Side-chain swaps in an antibody Fv against a bacterial DUF4286 family protein

Target sequence: MSSQTVIWTVGINCQTEDEDKFNAWYDDVHVPMLLQGNFVKKVTRFKLAEETYHVGTVTQACPTYLTIYEFDNQARFEAWMNSPARIEAGEDKTKTWGDKVYDVQWATRYNLTNTWNG

Starting Fv: VH: EVQLVESGGGLVQPGRSLRLSCTASGFNEGIHFIDWVRQAPGKGLEWVAEIRNRFGKYHTEYAESVKGRFTISRDDSKSIVYLQMNSLRTEDTALYYCTRLKLTYDSFGNEQMKFVWGKGTTVTVSS VL: DIQMTQSPSSVSASVGDRVTITCRASQSIGSFLNWYQQKPGKAPKLLIYKASNLVSGVPSRFSGSGSGTDFTLTISSLQPEDFASYFCQQEYSTRWTFGGGTKVEME

The predicted pose of the binder on its target:
């Protein structure tokens, strides 16, 4: 295939004392703004259930929340990174919360290699 | 490029009303917060009011000095934000600015922050 | 509301001088402190955001430092165009508050 599905994964920790308000805002405001312009195919959010499988000599806590952004290909991801939708969502976040809403523990992109359906 | 232009200022007597407008260019309907900030002659800056975007359901916030007397609203189809000022007092005399946050990102992903300000419109409240 | 106490209220200085302006918040605001320059008849101009980040195009003689409650704006070598008023502003809260301002004027 000449193009492959790309995911952008973002691990974050909530910084605000009102985690219910943070999640409501993230789901009802932040994600809908990020979806403007039809760059992102799909967004999925997860909450850490258990961190018991961290093994090895280096221990780093997993972030509480994982957001996965799916794109049809690399070009769509790149267009989104500087799109009005992403910039405006950042402006909204800054106006709404400043830096006190969350911090990013990591953000990384993965290319799809294979899919299996159960 | 976004520009903000304030209008509607003037000379009014105490107790009267005035409506200011903040007109935005750039066709970004309903997605920006707009703040009003005022500056009395020879004085510092005072934040007055804010209106959120449509995603924040146009929620409003007011400085205590104006709460109950001023109302901020917006008409996204016209790209206009209004500040309705009722029961005006002499201490409301000021140059009124509207402003909004603008973010850009450089090629390394570093955030660059700016505020877009209008030139202001003067409100004078005196007998 | 978060009160911002700025000092001094005015500074008489000469070209080449080092000028230091301080701002104190009534509670911790993390790094959410902005510095503005304002010349007569003009809208405020953002110089520094988030305590220490210099806005693109602002000369490097301007610098900011601090976190929590105590913040400083420094002009390392004053230039003729730097005679102006300077304000701090917290944006930790959506209810912005500004310092009272510092007028930097020619001695």
């Amino acid at each position: 295939m000449s193009s492959q599905t790309v995911i952008w994964t973002v691990g974050i920790n909530c910084q605000t004392e009102d985690e219910d308000k943070f999640n409501a805002w993230y789901d009802d405001v932040h994600v809908p703004m990020l979806l403007q312009g039809n760059f992102v195919k799909k967004v999925t959010r997860f909450k850490l259930a258990e961190e018991t499988y961290h093994v090895g000599t280096v221990t780093q806590a997993c972030p509480t929340y994982l957001t996965i952004y799916e794109f049809d290909n690399q070009a769509r991801f790149e267009a989104w990174m500087n799109s009005p939708a992403r910039i405006e969502a950042g402006e909204d976040k800054t106006k709404t919360w400043g830096d006190k809403v969350y911090d990013v523990q990591w953000a990384t992109r993965y290319n799809l290699t294979n899919t299996w359906n159960g | 490029e976004v520009q903000l232009v304030e209008s509607g200022g003037g000379l009014v007597q105490p107790g009267r009303s005035l409506r200011l407008s903040c007109t935005a260019s750039g066709f970004n309907e309903g997605i920006h917060f707009i703040d009003w900030v005022r500056q009395a002659p020879g004085k510092g800056l005072e934040w007055v009011a804010e209106i959120r975007n449509r995603f924040g359901k146009y929620h409003t916030e007011y400085a205590e000095s104006v709460k109950g007397r001023f109302t901020i609203s917006r008409d996204d189809s016209k790209s206009i934000v209004y500040l309705q000022m009722n029961s005006l007092r002499t201490e409301d005399t000021a140059l009124y600015y509207c402003t909004r946050l603008k973010l850009t990102y450089d090629s390394f992903g570093n955030e660059q922050m700016k505020f877009v300000w209008g030139k202001g419109t003067t409100v004078t409240v005196s007998s | 509301d978060i009160q911002m106490t700025q000092s001094p209220s005015s500074v008489s200085a000469s070209v080449g001088d080092r000028v230091t302006i301080t701002c104190r918040a009534s509670q911790s605001i993390g790094s959410f402190l902005n510095w503005y320059q304002q010349k007569p008849g003009k809208a405020p101009k953002l110089l520094i955001y988030k305590a220490s980040n210099l806005v693109s195009g602002v000369p490097s003689r301007f610098s900011g430092s601090g976190s929590g409650t105590d913040f400083t704006l420094t002009i390392s070598s004053l230039q003729p165009e730097d005679f102006a008023s300077y304000f701090c502003q917290q944006e930790y809260s959506t209810r912005w508050t500004f310092g009272g301002g510092t007028k930097v004027e020619m001695e």

The site is mostly helical. It includes target residues Val29, Pro32 and Met33, a charged stretch holding Glu88, Glu91, Asp92 and Lys95, and the loop residues Gln36, Asp99 and Lys100. Binder residues are marked HC (heavy chain) or LC (light chain) and numbered sequentially along each chain; unmarked residues belong to the target. All structures and outcomes here are computed, not measured, and real binding may differ.

Q: LC Lys50, in CDR-L2, forms a salt bridge with Asp99. Say whether LC K50L hurts or helps binding to the target.

A: It is predicted to hurt, so the starting design stays. The variant cannot be placed reliably on the target. Leucine has no charge to offer Asp99, which may be the reason.

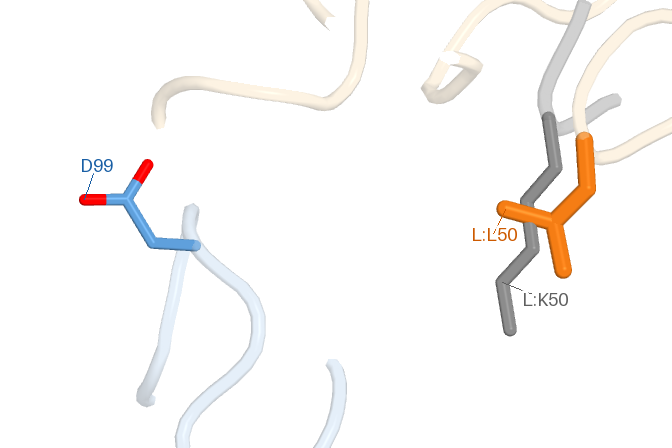
LC K50L, with the old side chain in gray, the new one in orange and target Asp99 in blue. These views use one predicted model apiece and draw its polar contacts as dashes; only those that persist from model to model count as bonds in the text.

Q: HC His32, in CDR-H1, rests against Glu88. Would HC H32R hurt how this binder sticks to the target?

A: Yes, it's predicted to hurt, and the swap is dropped. No dependable structure of the complex emerges. A positive charge looks attractive beside a glutamate, but arginine may be too long for this spot.

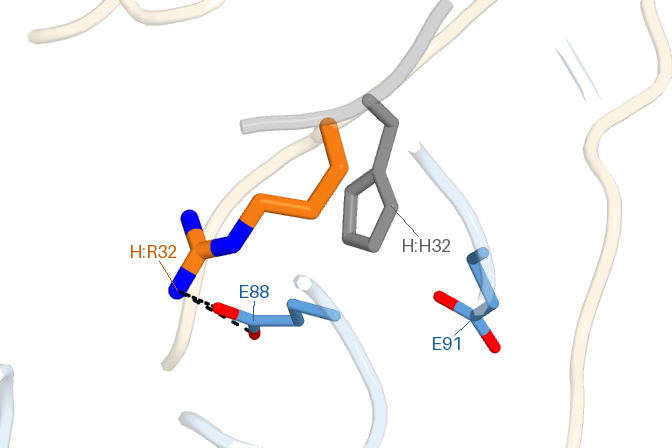
HC H32R beside target Glu88 and Glu91.

Q: LC Phe32, in CDR-L1, lies against Gly98 and Asp99. Is LC F32A harmful or helpful to the complex?

A: Helpful, by prediction, and this variant becomes the best design so far. The alanine only grazes Asp99. Possibly the bulky ring crowds this part of the target or screens the aspartate from water, and a small side chain relieves that.

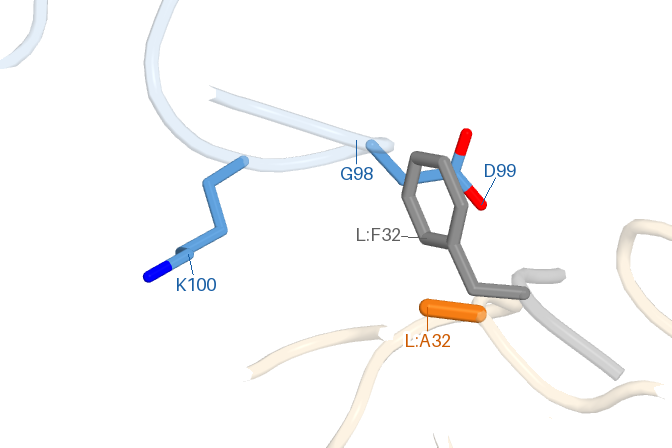
LC F32A with target Gly98, Asp99 and Lys100.

Q: With LC Ala32 in place, HC Arg54 in CDR-H2 hydrogen-bonds to Gln36. Say whether HC R54H hurts or helps binding.

A: It is expected to hurt badly and is not kept. How the variant sits on the target is uncertain. Histidine is shorter and less flexible than arginine, so it probably cannot reach Gln36.

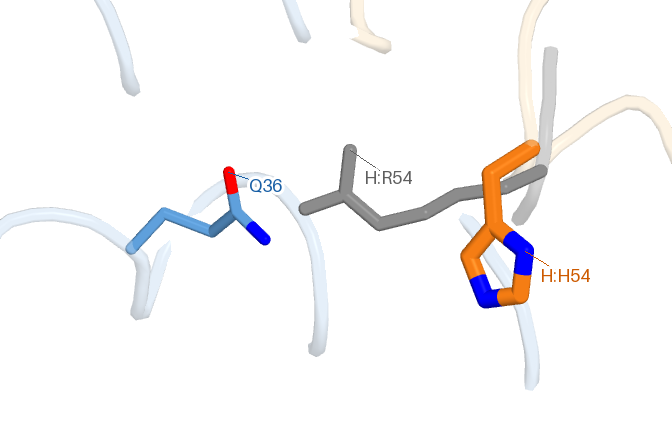
HC R54H near target Gln36.

Q: HC Phe55, in CDR-H2, presses on Pro32, Met33 and Gln36. Would HC F55N hurt the binder's hold on the target?

A: Yes, it's predicted to hurt, so phenylalanine stays. Asparagine keeps only the Met33 contact, and HC Arg54 loses its hydrogen bond to Gln36. HC Tyr105 gains a backbone hydrogen bond with Asn82 and contact with Arg86, but these apparently cannot replace a ring covering a hydrophobic patch.

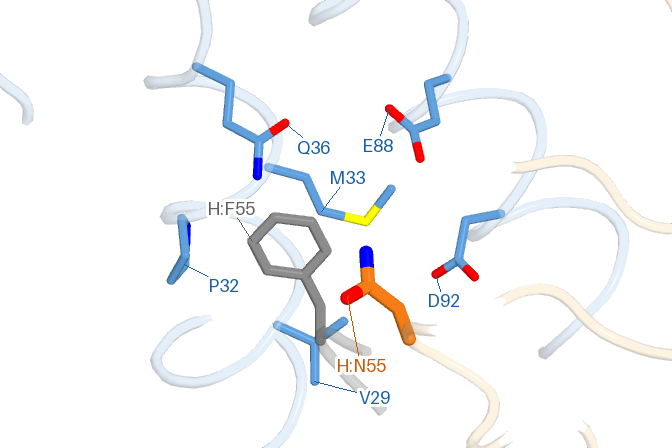
HC F55N among target residues including Pro32, Met33 and Gln36.

Q: HC Asp35, in CDR-H1, makes a salt bridge with Lys95. Is HC D35K harmful or helpful to the complex?

A: Very harmful in the prediction, and the swap is discarded. The variant has no trustworthy bound arrangement. Reversing the charge likely replaces attraction to Lys95 with repulsion between two lysines.

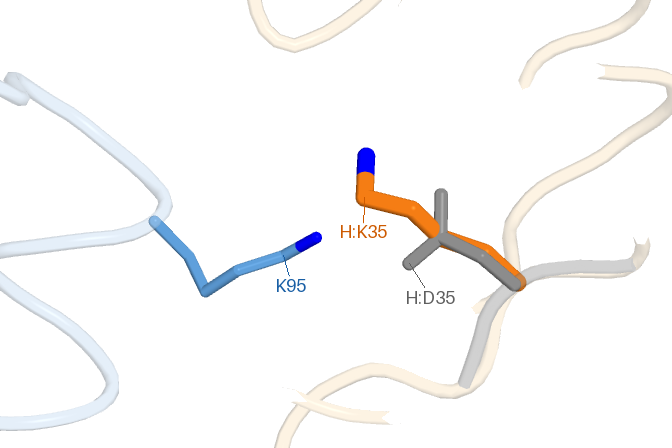
HC D35K beside target Lys95, with the variant laid onto the earlier design's pose.

Q: HC Gly56, in CDR-H2, makes no consistent contact with the target. Say whether HC G56H hurts or helps binding.

A: It is predicted to help greatly, and it joins LC F32A in the best design so far. Histidine nestles against Val29 and Thr96 and hydrogen-bonds to Asp92 and Thr96, while HC Phe33 loses contact with Asp92. The ring seems to fill unused space between two stretches of target helix, offering both a flat face for packing and nitrogens for polar partners.

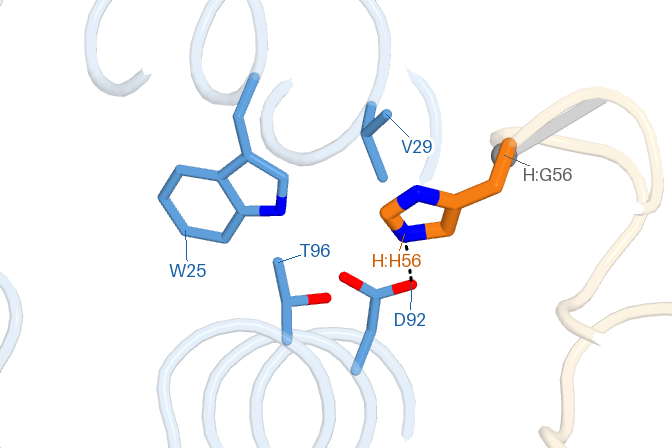
HC G56H with target Trp25, Val29, Asp92 and Thr96.

Q: HC Asn53, in the same loop, hydrogen-bonds to Asp92. Would HC N53L hurt how the binder sticks?

A: Yes, it's predicted to hurt a great deal, and asparagine stays. Leucine leans on Glu88 instead. HC Phe33 regains Asp92, but HC Arg54 and HC Phe55 both lose Gln36, and HC His56 loses Val29. The asparagine's hydrogen bond, which a leucine side chain cannot make, probably positions the whole loop.

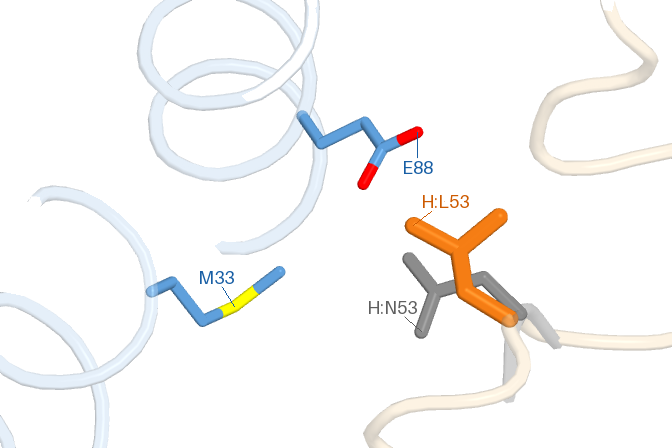
HC N53L near target Met33 and Glu88, with the old binder laid onto the new pose.

Q: HC Phe55 now touches Val29 as well as Pro32, Met33 and Gln36. Is HC F55M harmful or helpful to the complex?

A: Harmful, as modelled, so it is set aside. Methionine keeps the three hydrophobic contacts but misses Gln36, and HC Arg54 again loses its hydrogen bond. Since asparagine and methionine both fall short, the ring's breadth and rigidity seem to matter beyond hydrophobicity alone.

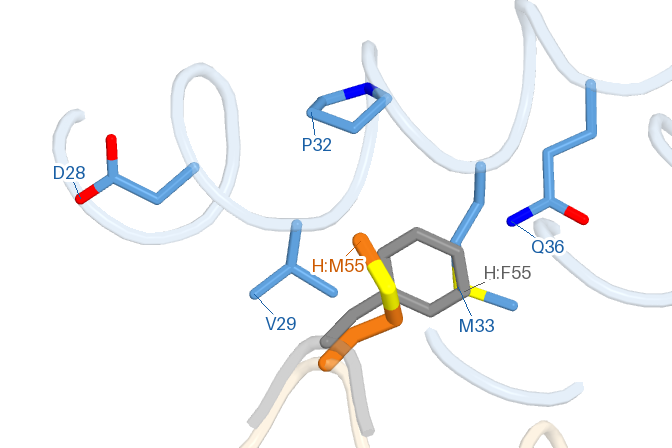
HC F55M with target Asp28, Val29, Pro32, Met33 and Gln36.

Q: In the best design so far, HC His32 touches Glu88 and hydrogen-bonds to Glu91. Say whether HC H32N hurts or helps binding.

A: Neither, by prediction, and histidine remains. Asparagine hydrogen-bonds to the backbone of Glu88, plausibly an even trade. Taken with the arginine variant, this suggests that the position suits a compact polar side chain.

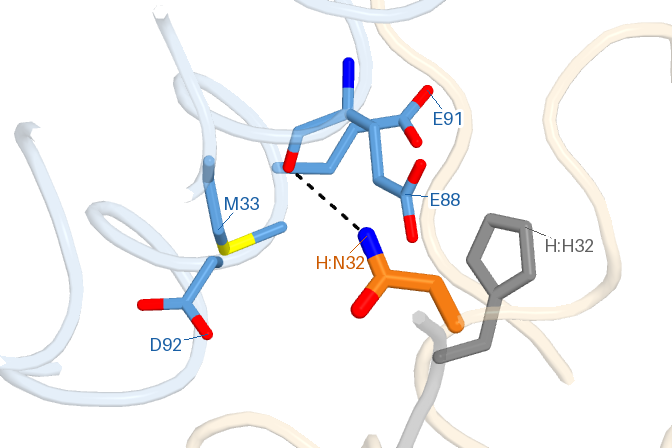
HC H32N with target Met33, Glu88, Glu91 and Asp92.

Q: LC Ala32 just brushes Asp99. Would LC A32S hurt how the binder sticks?

A: No, likely no real effect on predicted binding, so alanine stays. Serine makes the same glancing contact. Both fare better than phenylalanine, which suggests that small size matters more here than polarity.

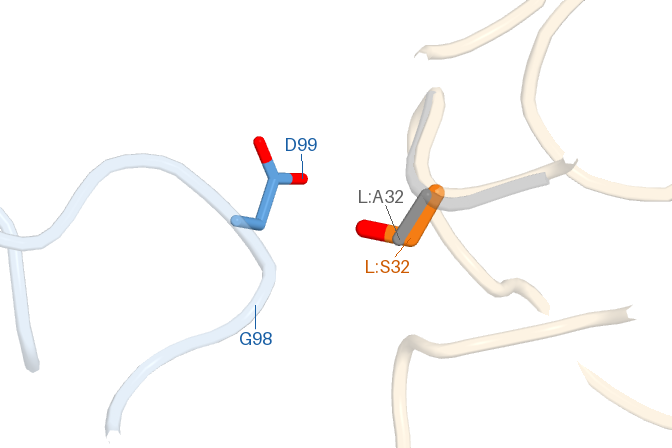
LC A32S near target Gly98 and Asp99.

Q: HC Ile31, in CDR-H1, sits against Glu88. Is HC I31N harmful or helpful to the complex?

A: It is predicted to be helpful and is carried forward with LC F32A and HC G56H. Asparagine still touches Glu88, adds a hydrogen bond to it and reaches Met33. An amide probably makes a better neighbor for the carboxylate than a hydrocarbon of similar size does.

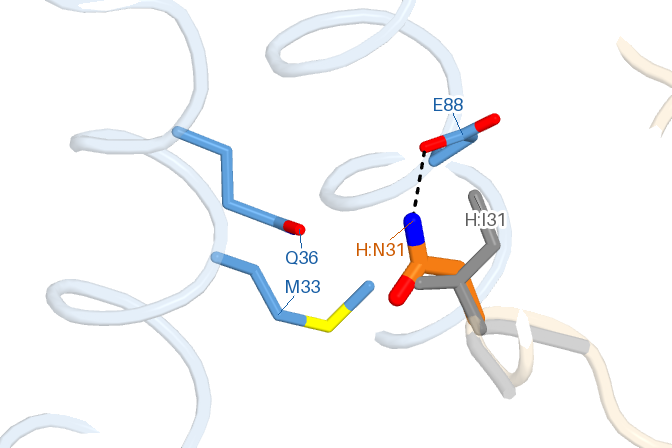
HC I31N with target Met33, Gln36 and Glu88.

Q: LC Tyr92, in CDR-L3, lies along Lys100. Say whether LC Y92R hurts or helps binding.

A: Neither; computed binding is about the same, and tyrosine is retained. Arginine gives up Lys100 for a salt bridge with Asp99. The new charge pair may simply offset the lost packing.

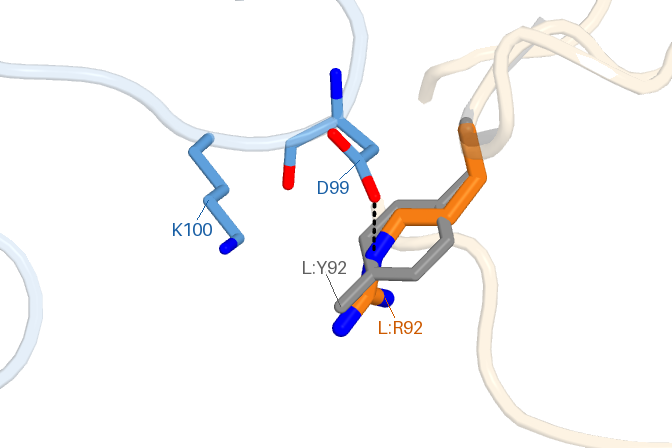
LC Y92R beside target Asp99 and Lys100.

Q: HC Phe33, in CDR-H1, rests on Lys95. Would HC F33W hurt the binder's hold on the target?

A: No, little change is expected, and phenylalanine stays. Tryptophan keeps Lys95, touches Thr96 and hydrogen-bonds to Asp92, but HC His56 stops packing against Thr96. The two rings may compete for the same surface, cancelling any gain.

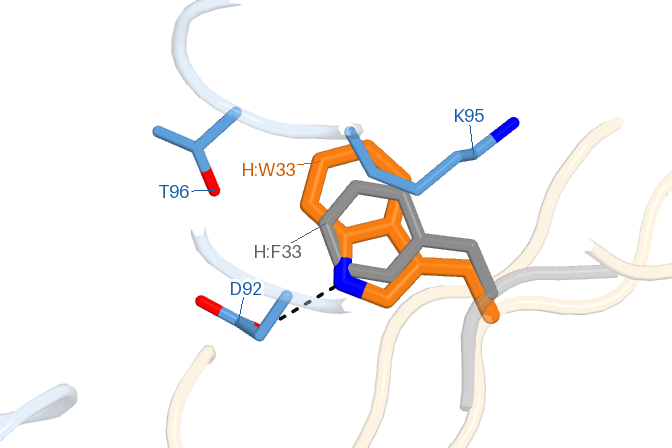
HC F33W with target Asp92, Lys95 and Thr96.

Q: LC Ile29, in CDR-L1, makes only faint contact with Asp99. Is LC I29R harmful or helpful to the complex?

A: Neither; it is modelled as roughly neutral and is not adopted. Arginine finds no lasting partner on the target. Elsewhere, LC Glu91 gains a salt bridge with Lys95 and HC Asn31 loses Met33, indirect shifts that may balance out.

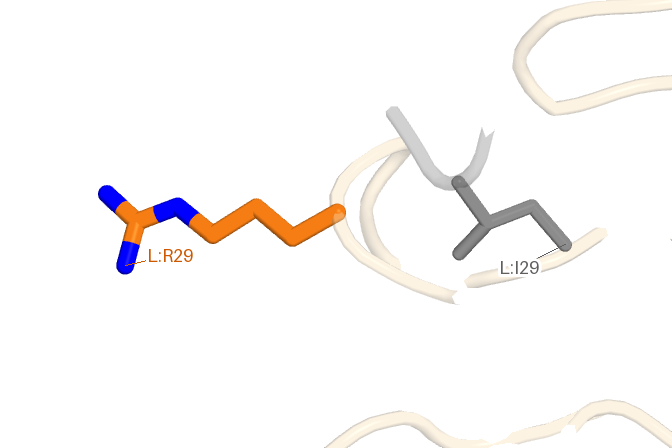
LC I29R, with no target residue close enough to be drawn.

Q: LC Ser31, also in CDR-L1, has a backbone hydrogen bond with Asp99. Say whether LC S31K hurts or helps binding.

A: Neither, according to the prediction, so serine remains. The hydrogen bond disappears, and lysine settles on no target residue. That bond appears to contribute little, and a nearby aspartate does not guarantee a salt bridge.

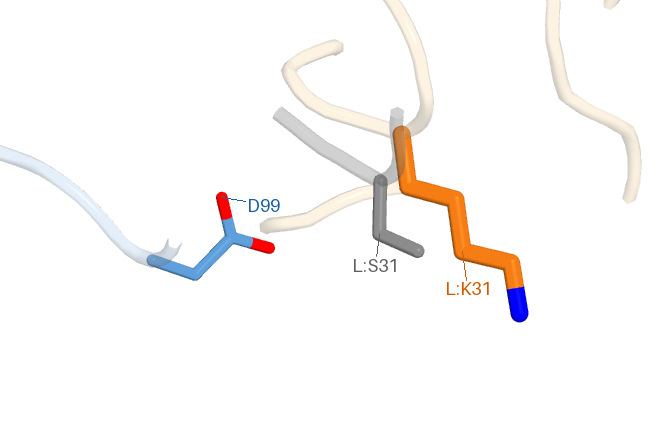
LC S31K near target Asp99.

The best design overall carries HC I31N, HC G56H and LC F32A. It is predicted to bind far better than the starting Fv, and its interface is modelled with confidence.

Final Fv: VH: EVQLVESGGGLVQPGRSLRLSCTASGFNEGNHFIDWVRQAPGKGLEWVAEIRNRFHKYHTEYAESVKGRFTISRDDSKSIVYLQMNSLRTEDTALYYCTRLKLTYDSFGNEQMKFVWGKGTTVTVSS VL: DIQMTQSPSSVSASVGDRVTITCRASQSIGSALNWYQQKPGKAPKLLIYKASNLVSGVPSRFSGSGSGTDFTLTISSLQPEDFASYFCQQEYSTRWTFGGGTKVEME

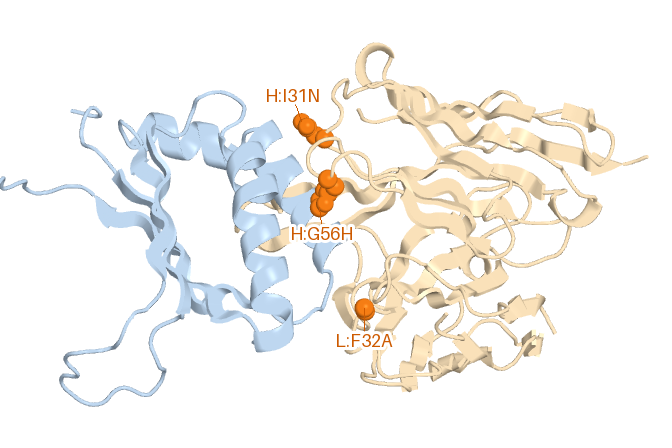
The whole final complex, with the target in pale blue, the binder in pale orange and the side chains that differ from the start as orange spheres.

The predictions favor an interface carried by the heavy chain, especially CDR-H2. That loop does best with HC Asn53 bonding to Asp92, the long HC Arg54 reaching Gln36, the aromatic HC Phe55 covering Val29, Pro32 and Met33, and HC His56 linking Val29, Asp92 and Thr96. In CDR-H1, compact polar side chains at HC 31 and HC 32 suit Glu88, and either phenylalanine or tryptophan serves at HC 33. Lys95 pairs with two acids, HC Asp35 and HC Glu50. In CDR-H3, HC Arg100 pairs with Glu91 while HC Leu101, HC Leu103 and HC Tyr105 line the same helix, though no variant tests these four or HC Glu50.

On the light chain, the predictions favor a small residue at LC 32 and lysine over leucine at LC 50, while extra positive charges at LC 29, LC 31 or LC 92 bring no clear gain. They argue against a positive charge facing Lys95, arginine at HC 32, a hydrophobic replacement for HC Asn53, a shorter residue at HC 54, and loss of the ring at HC 55.